# Reshaping a minibinder's interface with RamA

The target is the transcriptional activator RamA from *Klebsiella pneumoniae*.

Target sequence: MTISAQVIDTIVEWIDDNLHQPLRIDDIARHAGYSKWHLQRLFLQYKGESLGRYIRERKLLLAARDLRDTDQRVYDICLKYGFDSQQTFTRVFTRTFNQPPGAYRKENHSRAH

Starting minibinder: PPSLDELMDAAFNAEDMESFRSLLEAAQALLERSSGGNSRIARYAREFIEYLQQIIEEEEDEQ

In silico complex, binder last:
Amino acid sequence: MTISAQVIDTIVEWIDDNLHQPLRIDDIARHAGYSKWHLQRLFLQYKGESLGRYIRERKLLLAARDLRDTDQRVYDICLKYGFDSQQTFTRVFTRTFNQPPGAYRKENHSRAH
Amino acid sequence: PPSLDELMDAAFNAEDMESFRSLLEAAQALLERSSGGNSRIARYAREFIEYLQQIIEEEEDEQ
């Protein structure tokens, strides 16, 4: 494993620990010690998908878990993971899970309510 | 018109193929404006264009 690959793996761990709040490219790049552009290029090279897509998909998986496991409002889940709007969240969630967040909750909620 | 840095930030936030294609068009326009001048900006713009093209191809292959 190269030093650059080790740094990307460390960045992934840091990202995963911070998914419960907005993640700005400036903050990730500062943590990694790279420019915003170098980080995005290296991430695509070593992980095979864009940094933004990786983060969005991870946040959507966590949002789906929150829909299943909690009674948090969809709006609050959207804010928790730093999506720009509930409209944006609903659109990307529906594309990924093939149904909107409310319907996903109704079908998958692990508690009786 | 957006700077190269602004386009690169927007790529981080892009959520769909239409957004990536719009950014590609903007980067190509930026390259055209800079191709006779500063070679550093033109080089970075070409690299960014290649980056966007790779993302677009990868997502199309998954469809």
């Amino acid at each position: 494993m190269t030093i650059s690959a080790q740094v990307i793996d460390t960045i992934v761990e840091w990202i995963d620990d911070n998914l419960h709040q907005p993640l700005r490219i400036d903050d990730i790049a500062r943590h990694a010690g790279y420019s915003k552009w170098h980080l995005q290029r290296l991430f695509l090279q070593y992980k095979g998908e864009s940094l933004g897509r990786y983060i969005r998909e991870r946040k959507l998986l966590l949002a789906a878990r929150d829909l299943r496991d909690t009674d948090q409002r969809v709006y609050d889940i959207c804010l928790k993971y730093g999506f720009d709007s509930q409209q944006t969240f609903t659109r990307v969630f529906t594309r990924t899970f093939n149904q909107p967040p409310g319907a996903y909750r109704k079908e998958n909620h692990s508690r009786a309510h | 018109p957006p700077s190269l840095d602004e386009l690169m930030d927007a790529a981080f936030n892009a959520e769909d193929m239409e957004s990536f294609r719009s950014l590609l068009e903007a980067a190509q326009a930026l390259l055209e404006r800079s191709s006779g001048g500063n070679s550093r900006i033109a080089r970075y713009a070409r690299e960014f264009i290649e980056y966007l093209q790779q993302i677009i191809e990868e997502e199309e292959d998954e469809q």

All structures and effects described here come from computational prediction, and none has been confirmed by experiment.

## The surface around RamA's Trp37 and Leu44

Round 1 tries G36R+Q54T, which is predicted to be neutral, so the starting design stays. Binder position 36 lies in a loop, where neither residue keeps a lasting contact with RamA. On helix 3, Thr54 rests against the target's Leu44 just as glutamine does.

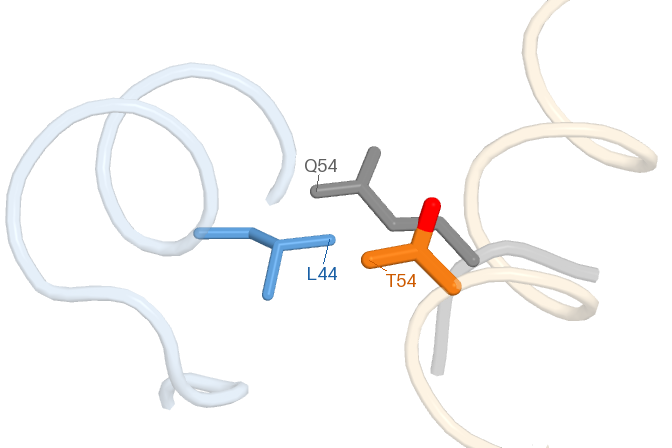
Q54T beside RamA's Leu44, with the old side chain gray, the new one orange and the target blue. Throughout, dashed lines are the polar contacts of just the one model drawn; the text counts only contacts that most of the models share.

In round 2, L4F+E58L makes predicted binding much stronger and becomes the best design so far. On binder helix 1, Leu4 has no stable partner, whereas Phe4 reaches RamA's Trp37. Binder residue 58 only grazes the target before and after. The binder's Tyr44 also gains packing on Trp37, and its Met8 on RamA's Gln40. Covering the tryptophan with aromatic rings may explain the gain, though neither substitution is tested alone.

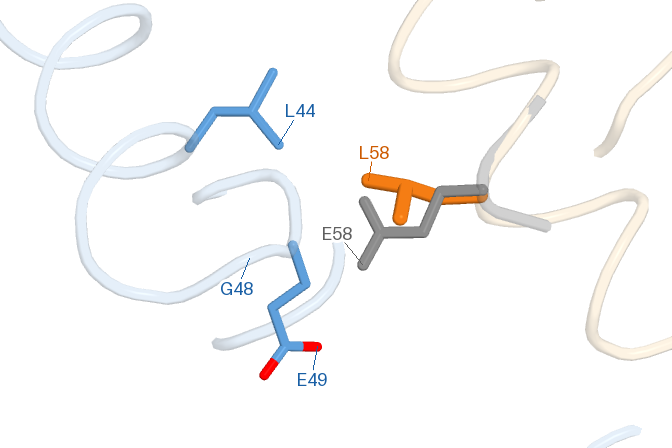
E58L near RamA's Leu44, Gly48 and Glu49.

## The hydrophobic pocket and the face of helix 3

F12M+E47V, in round 3, scores far below the best design so far. The binder's Phe12 fills a pocket formed by RamA's Ile25, Ile28, Leu51, Gly52 and Ile55, while its Glu47 bonds to the target's Trp37 and Arg41. The variant cannot be placed reliably. Flexible methionine may fill the pocket less well than a ring, but Val47 could also be responsible.

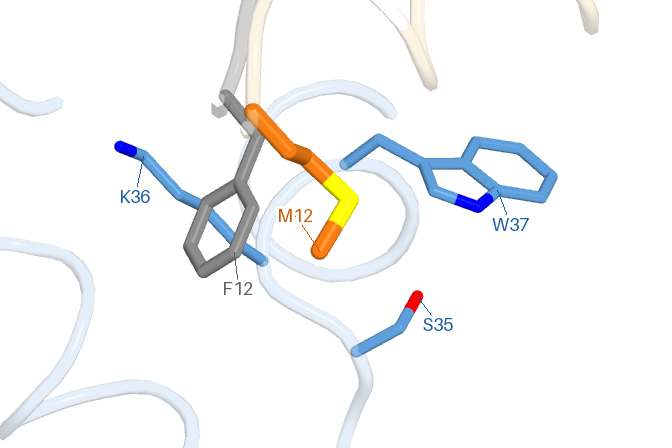
F12M, with the old binder laid onto the new pose, near RamA's Ser35, Lys36 and Trp37.

Round 4 brings Y51I+E59W, and predicted affinity is much lower. Tyr51 on binder helix 3 spans RamA's Trp37, Gln40, Arg41 and Leu44, but isoleucine reaches only Leu44 and Gln45. The binder's Trp59 lies against RamA's Arg53, replacing a salt bridge. Both the narrower coverage and the missing charge plausibly contribute.

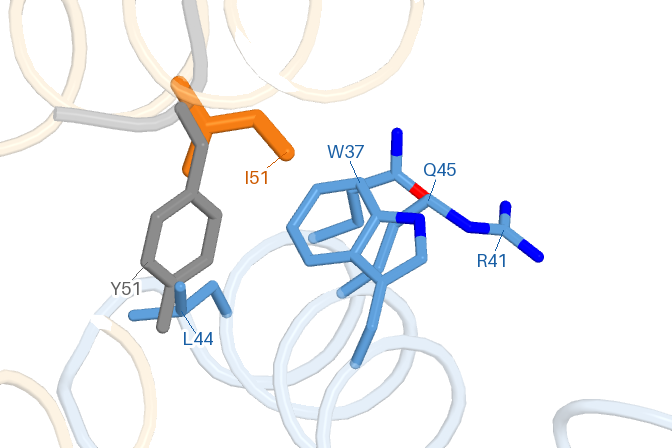
Y51I, with the old binder overlaid on the new pose, beside RamA's Trp37, Arg41, Leu44 and Gln45.

With E47S+E62A in round 5, predicted binding is about unchanged, and the pair is not kept. These two helix 3 glutamates give up their salt bridges to RamA's Arg41 and Arg53, and their short replacements hardly reach the target. The bridges seem dispensable, perhaps because water competes well for such charges.

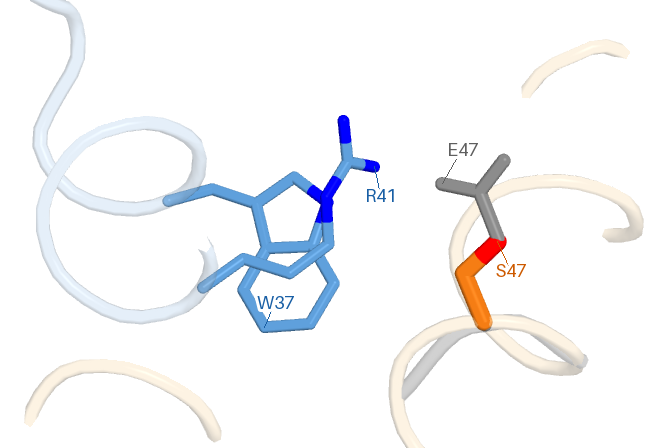
E47S beside RamA's Trp37 and Arg41.

Round 6 tests F12Y+E62R, which is predicted to be beneficial and is carried forward. The binder's Tyr12 keeps the pocket contacts and adds hydrogen bonds to the backbone of RamA's Leu23 and, through its own backbone, to RamA's Gln40. The binder's Arg62 leans on the target's Arg53 despite their like charges. A hydroxyl finding a backbone partner is an attractive explanation, but the two substitutions share the result.

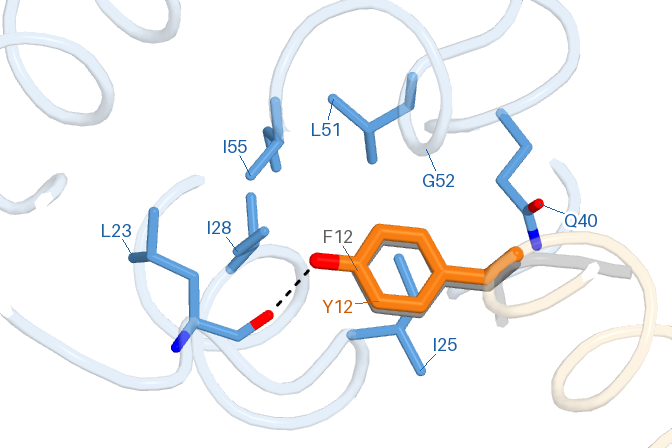
F12Y among RamA's Leu23, Ile25, Ile28, Gln40, Leu51, Gly52 and Ile55.

Predicted binding is weaker with M8I+Y51V in round 7. On binder helix 1, Ile8 retains methionine's contacts and adds RamA's Lys36. The binder's Val51 still meets the target's Trp37 and Leu44 but loses Gln40 and Arg41, so the missing tyrosine ring is the likelier cause.

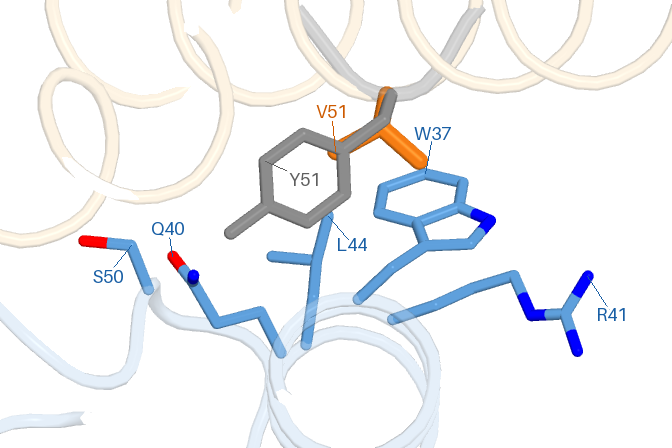
Y51V facing RamA's Trp37, Gln40, Arg41 and Leu44.

Round 8, E47Y+Q54V, is predicted to be strongly deleterious. It replaces the binder's Glu47, paired with RamA's Arg41, and its Gln54, resting on RamA's Leu44. No dependable arrangement of the complex emerges, so contacts cannot explain the size of the drop.

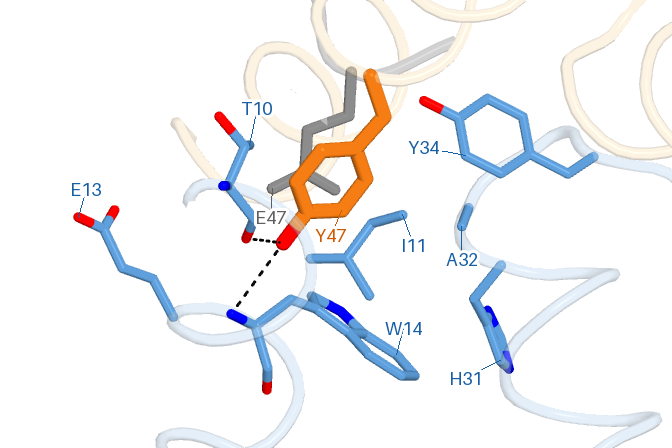
E47Y, with the old binder superposed on the new pose, near RamA's Glu13, Trp14, His31 and Tyr34.

Y12F+I55N scores level with the best design so far in round 9 and is not adopted. The binder's Phe12 fills the pocket without the bond to RamA's Leu23, and its Asn55 largely withdraws from RamA's Leu44 and Ser50. New salt bridges from the binder's Glu15 and Asp16 to the target's Arg95 may compensate.

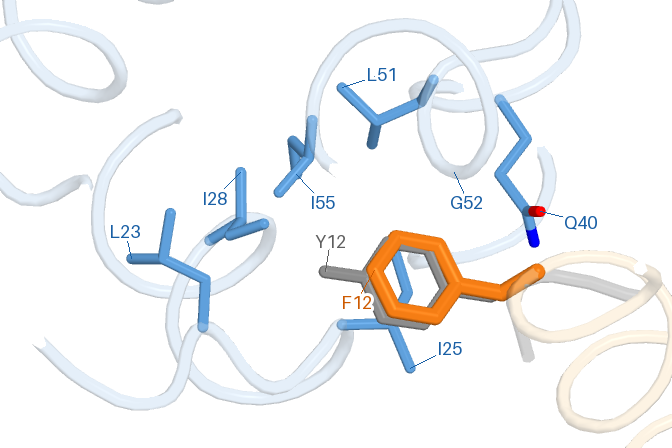
Y12F among RamA's Leu23, Ile25, Ile28, Leu51 and Ile55.

## Charged partners at Lys36, Arg41 and Arg53 of RamA

In round 10, D9T+D16I gives much lower predicted affinity. The binder's Asp9 pairs with RamA's Lys36, although it also sits near the target's Asp26, and the binder's loop residue Asp16 just brushes RamA's Arg95. The variant's placement is uncertain. Removing two acids near basic target residues may cost more than any relief from repulsion.

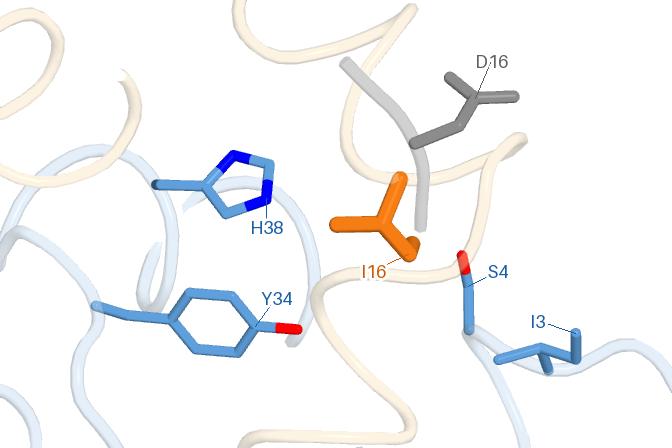
D16I, with the old binder laid onto the new pose, near RamA's Ile3, Ser4, Tyr34 and His38.

Round 11 introduces D5E+E59T, which scores below the best design so far. The binder's longer Glu5 preserves the salt bridge to RamA's Lys36. Its Thr59 offers the target's Arg53 a hydrogen bond in place of a charge pair, and its Arg62 stops packing there. Looser engagement of that arginine is a plausible cause.

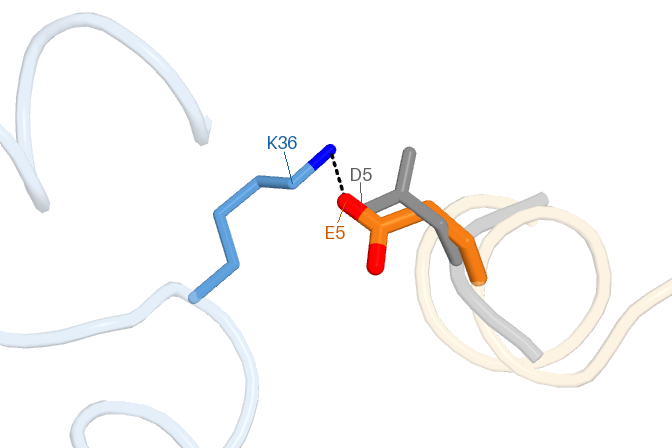
D5E beside RamA's Lys36.

E47W+E59Q is predicted to be deleterious in round 12. The binder's Trp47 trades a salt bridge for packing on RamA's Trp37 and Arg41, while its neighbor Phe48 loses contact with Trp37, possibly through crowding. The binder's uncharged Gln59 scarcely reaches the target's Arg53, again suggesting that an acid suits this position.

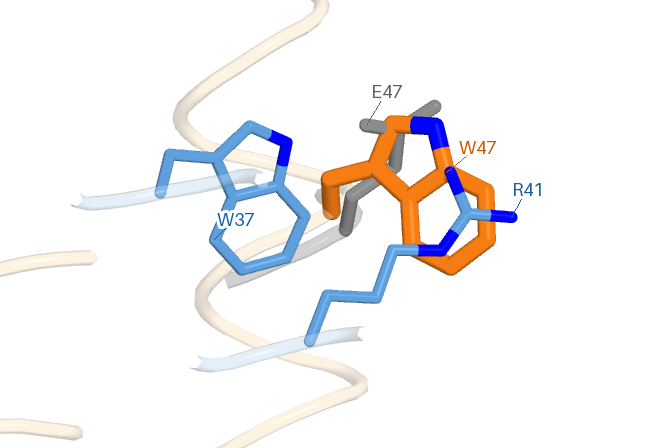
E47W against RamA's Trp37 and Arg41.

## Where helices 1 and 3 meet RamA's Trp37

Round 13 makes Y44L+Y51Q, and predicted binding is far weaker. The binder's Tyr44 only skims RamA's Trp37, whereas its Tyr51 covers a broad patch from Trp37 to Leu44. The new complex is too uncertain to read, but the result fits a need for a wide ring at binder position 51.

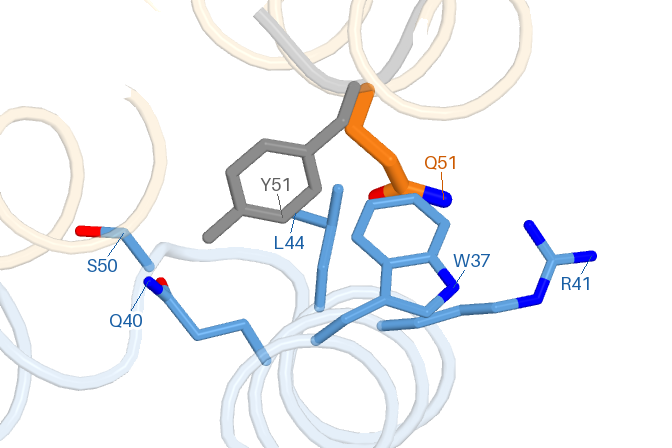
Y51Q with RamA's Trp37, Gln40, Arg41, Leu44 and Ser50.

For M8V+I55N in round 14, predicted affinity is higher, making this the best design so far. The binder's Val8 keeps the contacts with RamA's Trp37 and Gln40 and adds packing on Lys36, while its Asn55 makes only glancing contact. Compact valine may fit well here. However, isoleucine makes the same contacts in round 7, and neither substitution is isolated, so the reason remains open.

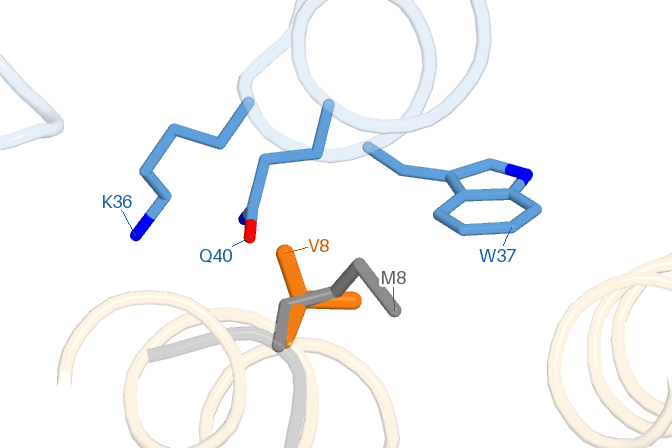
M8V beside RamA's Lys36, Trp37 and Gln40.

Round 15 tries Y12L+F48V, which scores far below the best design so far. Two binder rings disappear together: Tyr12 from the hydrophobic pocket and Phe48 from RamA's Trp37. No trustworthy pose results, and the smaller aliphatic side chains may leave both surfaces poorly covered.

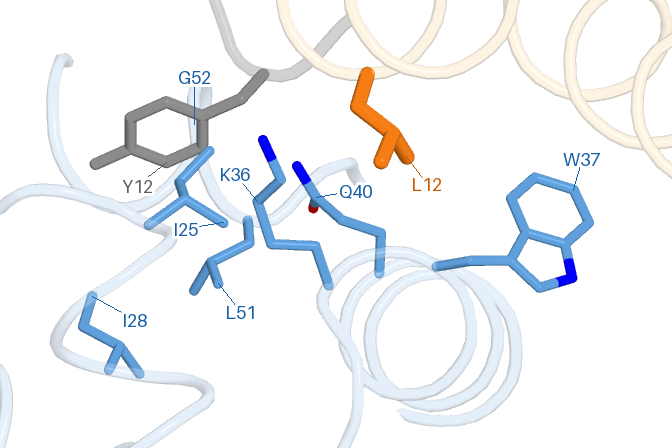
Y12L near RamA's Ile25, Ile28, Lys36, Trp37, Gln40 and Leu51.

## The loop after helix 1 and the nearby helices

Y12I+E15A, in round 16, is predicted to be highly deleterious. The binder's Ile12 keeps RamA's Ile25 but loses Ile28, Leu51, Ile55 and the bond to Leu23. In the binder's loop, Ala15 cannot form glutamate's salt bridge to RamA's Arg91. The binder's Asp5 also loses its bridge while Asp16 gains others, suggesting that the whole binder shifts.

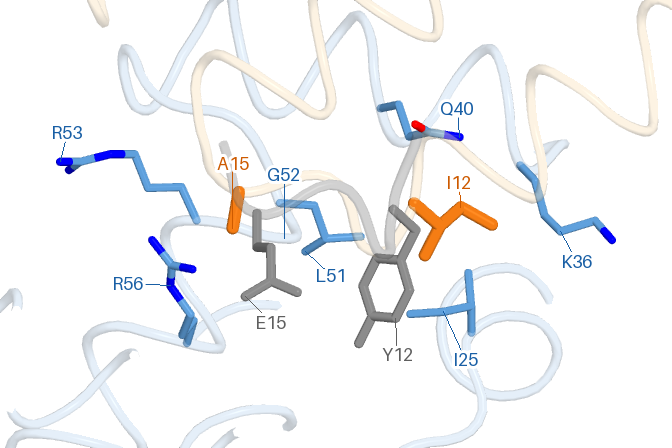
Y12I+E15A with RamA's Ile25, Lys36, Gln40, Gly52, Arg53 and Arg56.

Round 17 pairs V8L+E47Y, giving weaker predicted binding. The binder's Leu8 touches the same target residues as valine, and its Tyr47 leaves RamA's Arg41 for Trp37. As in round 12, an added ring at binder position 47 seems unhelpful, although leucine's greater bulk could matter too.

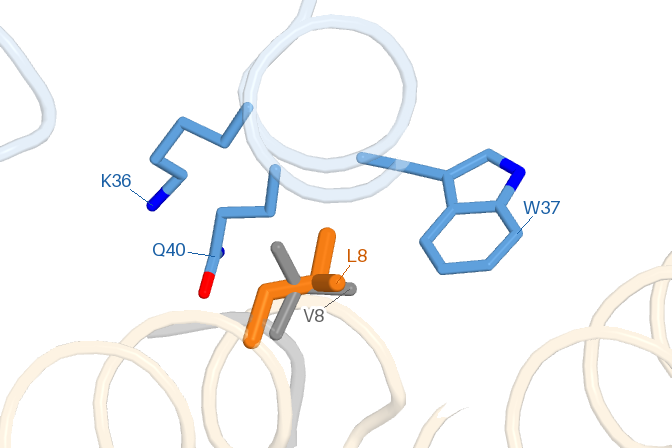
V8L beside RamA's Lys36, Trp37 and Gln40.

In round 18, E15D+F20S is predicted to be neutral and is not retained. The binder's Asp15 still pairs with RamA's Arg91 and adds a salt bridge to Arg95, so either acid appears to suit this basic patch. On binder helix 2, Ser20 gives up only phenylalanine's faint contact with the target's Ser50.

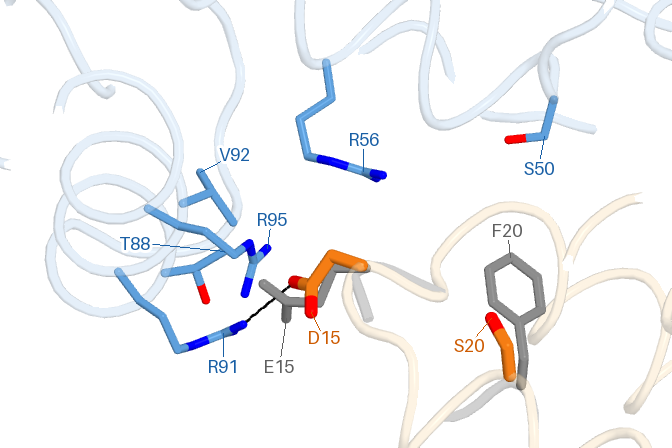
E15D+F20S with RamA's Ser50, Arg56, Arg91, Val92 and Arg95.

Round 19 tests E15Q+N55Y, and predicted affinity is lower. The binder's Gln15 keeps its contacts with RamA's Arg56 and Arg95 but forfeits the salt bridge to Arg91. The binder's Tyr55 restores packing on the target's Leu44 and Ser50, which apparently does not offset the lost charge.

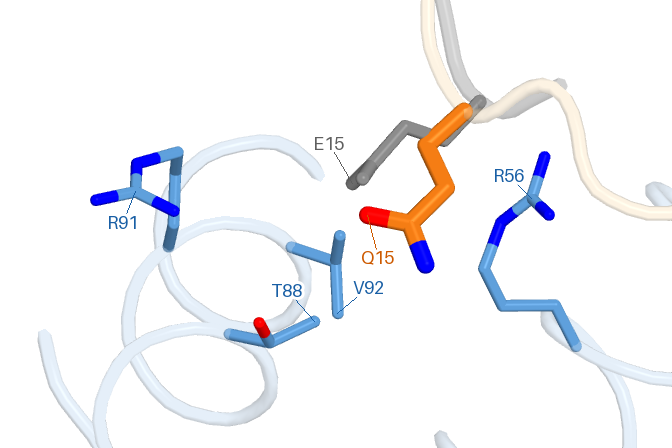
E15Q near RamA's Arg56, Thr88, Arg91 and Val92.

## The whole interface

The best design overall comes from round 14. It carries L4F+M8V+F12Y+I55N+E58L+E62R, scores far above the start and has a confidently predicted interface.

Final sequence: PPSFDELVDAAYNAEDMESFRSLLEAAQALLERSSGGNSRIARYAREFIEYLQQNIELEEDRQ

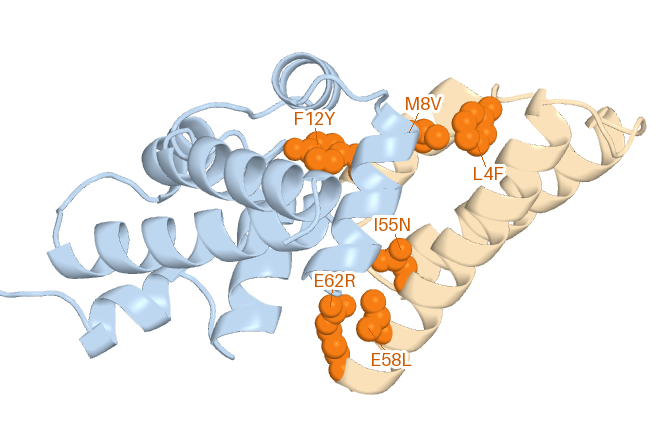
The final complex, with RamA pale blue, the binder pale orange and side chains that differ from the start as orange spheres.

Because substitutions come in pairs, the preferences of single positions are inferences. The predictions favor an aromatic ring at binder position 12 to fill RamA's hydrophobic pocket, with tyrosine also able to bond to the target's Leu23 backbone. Around RamA's Trp37, they favor the binder's Phe4, Phe48 and broad Tyr51, together with a hydrophobic residue such as valine at position 8.

Around this core, the predictions favor acids on the binder: positions 5 and 9 facing RamA's Lys36, position 15 facing its Arg91, and position 59 facing its Arg53. The salt bridges from binder positions 47 and 62 appear optional, as does close packing at 55.

The binder changes to avoid, going by predicted binding, are non-aromatic residues at 12 or 51, loss of the negative charge at 15 or 59, and valine or bulky aromatics at 47.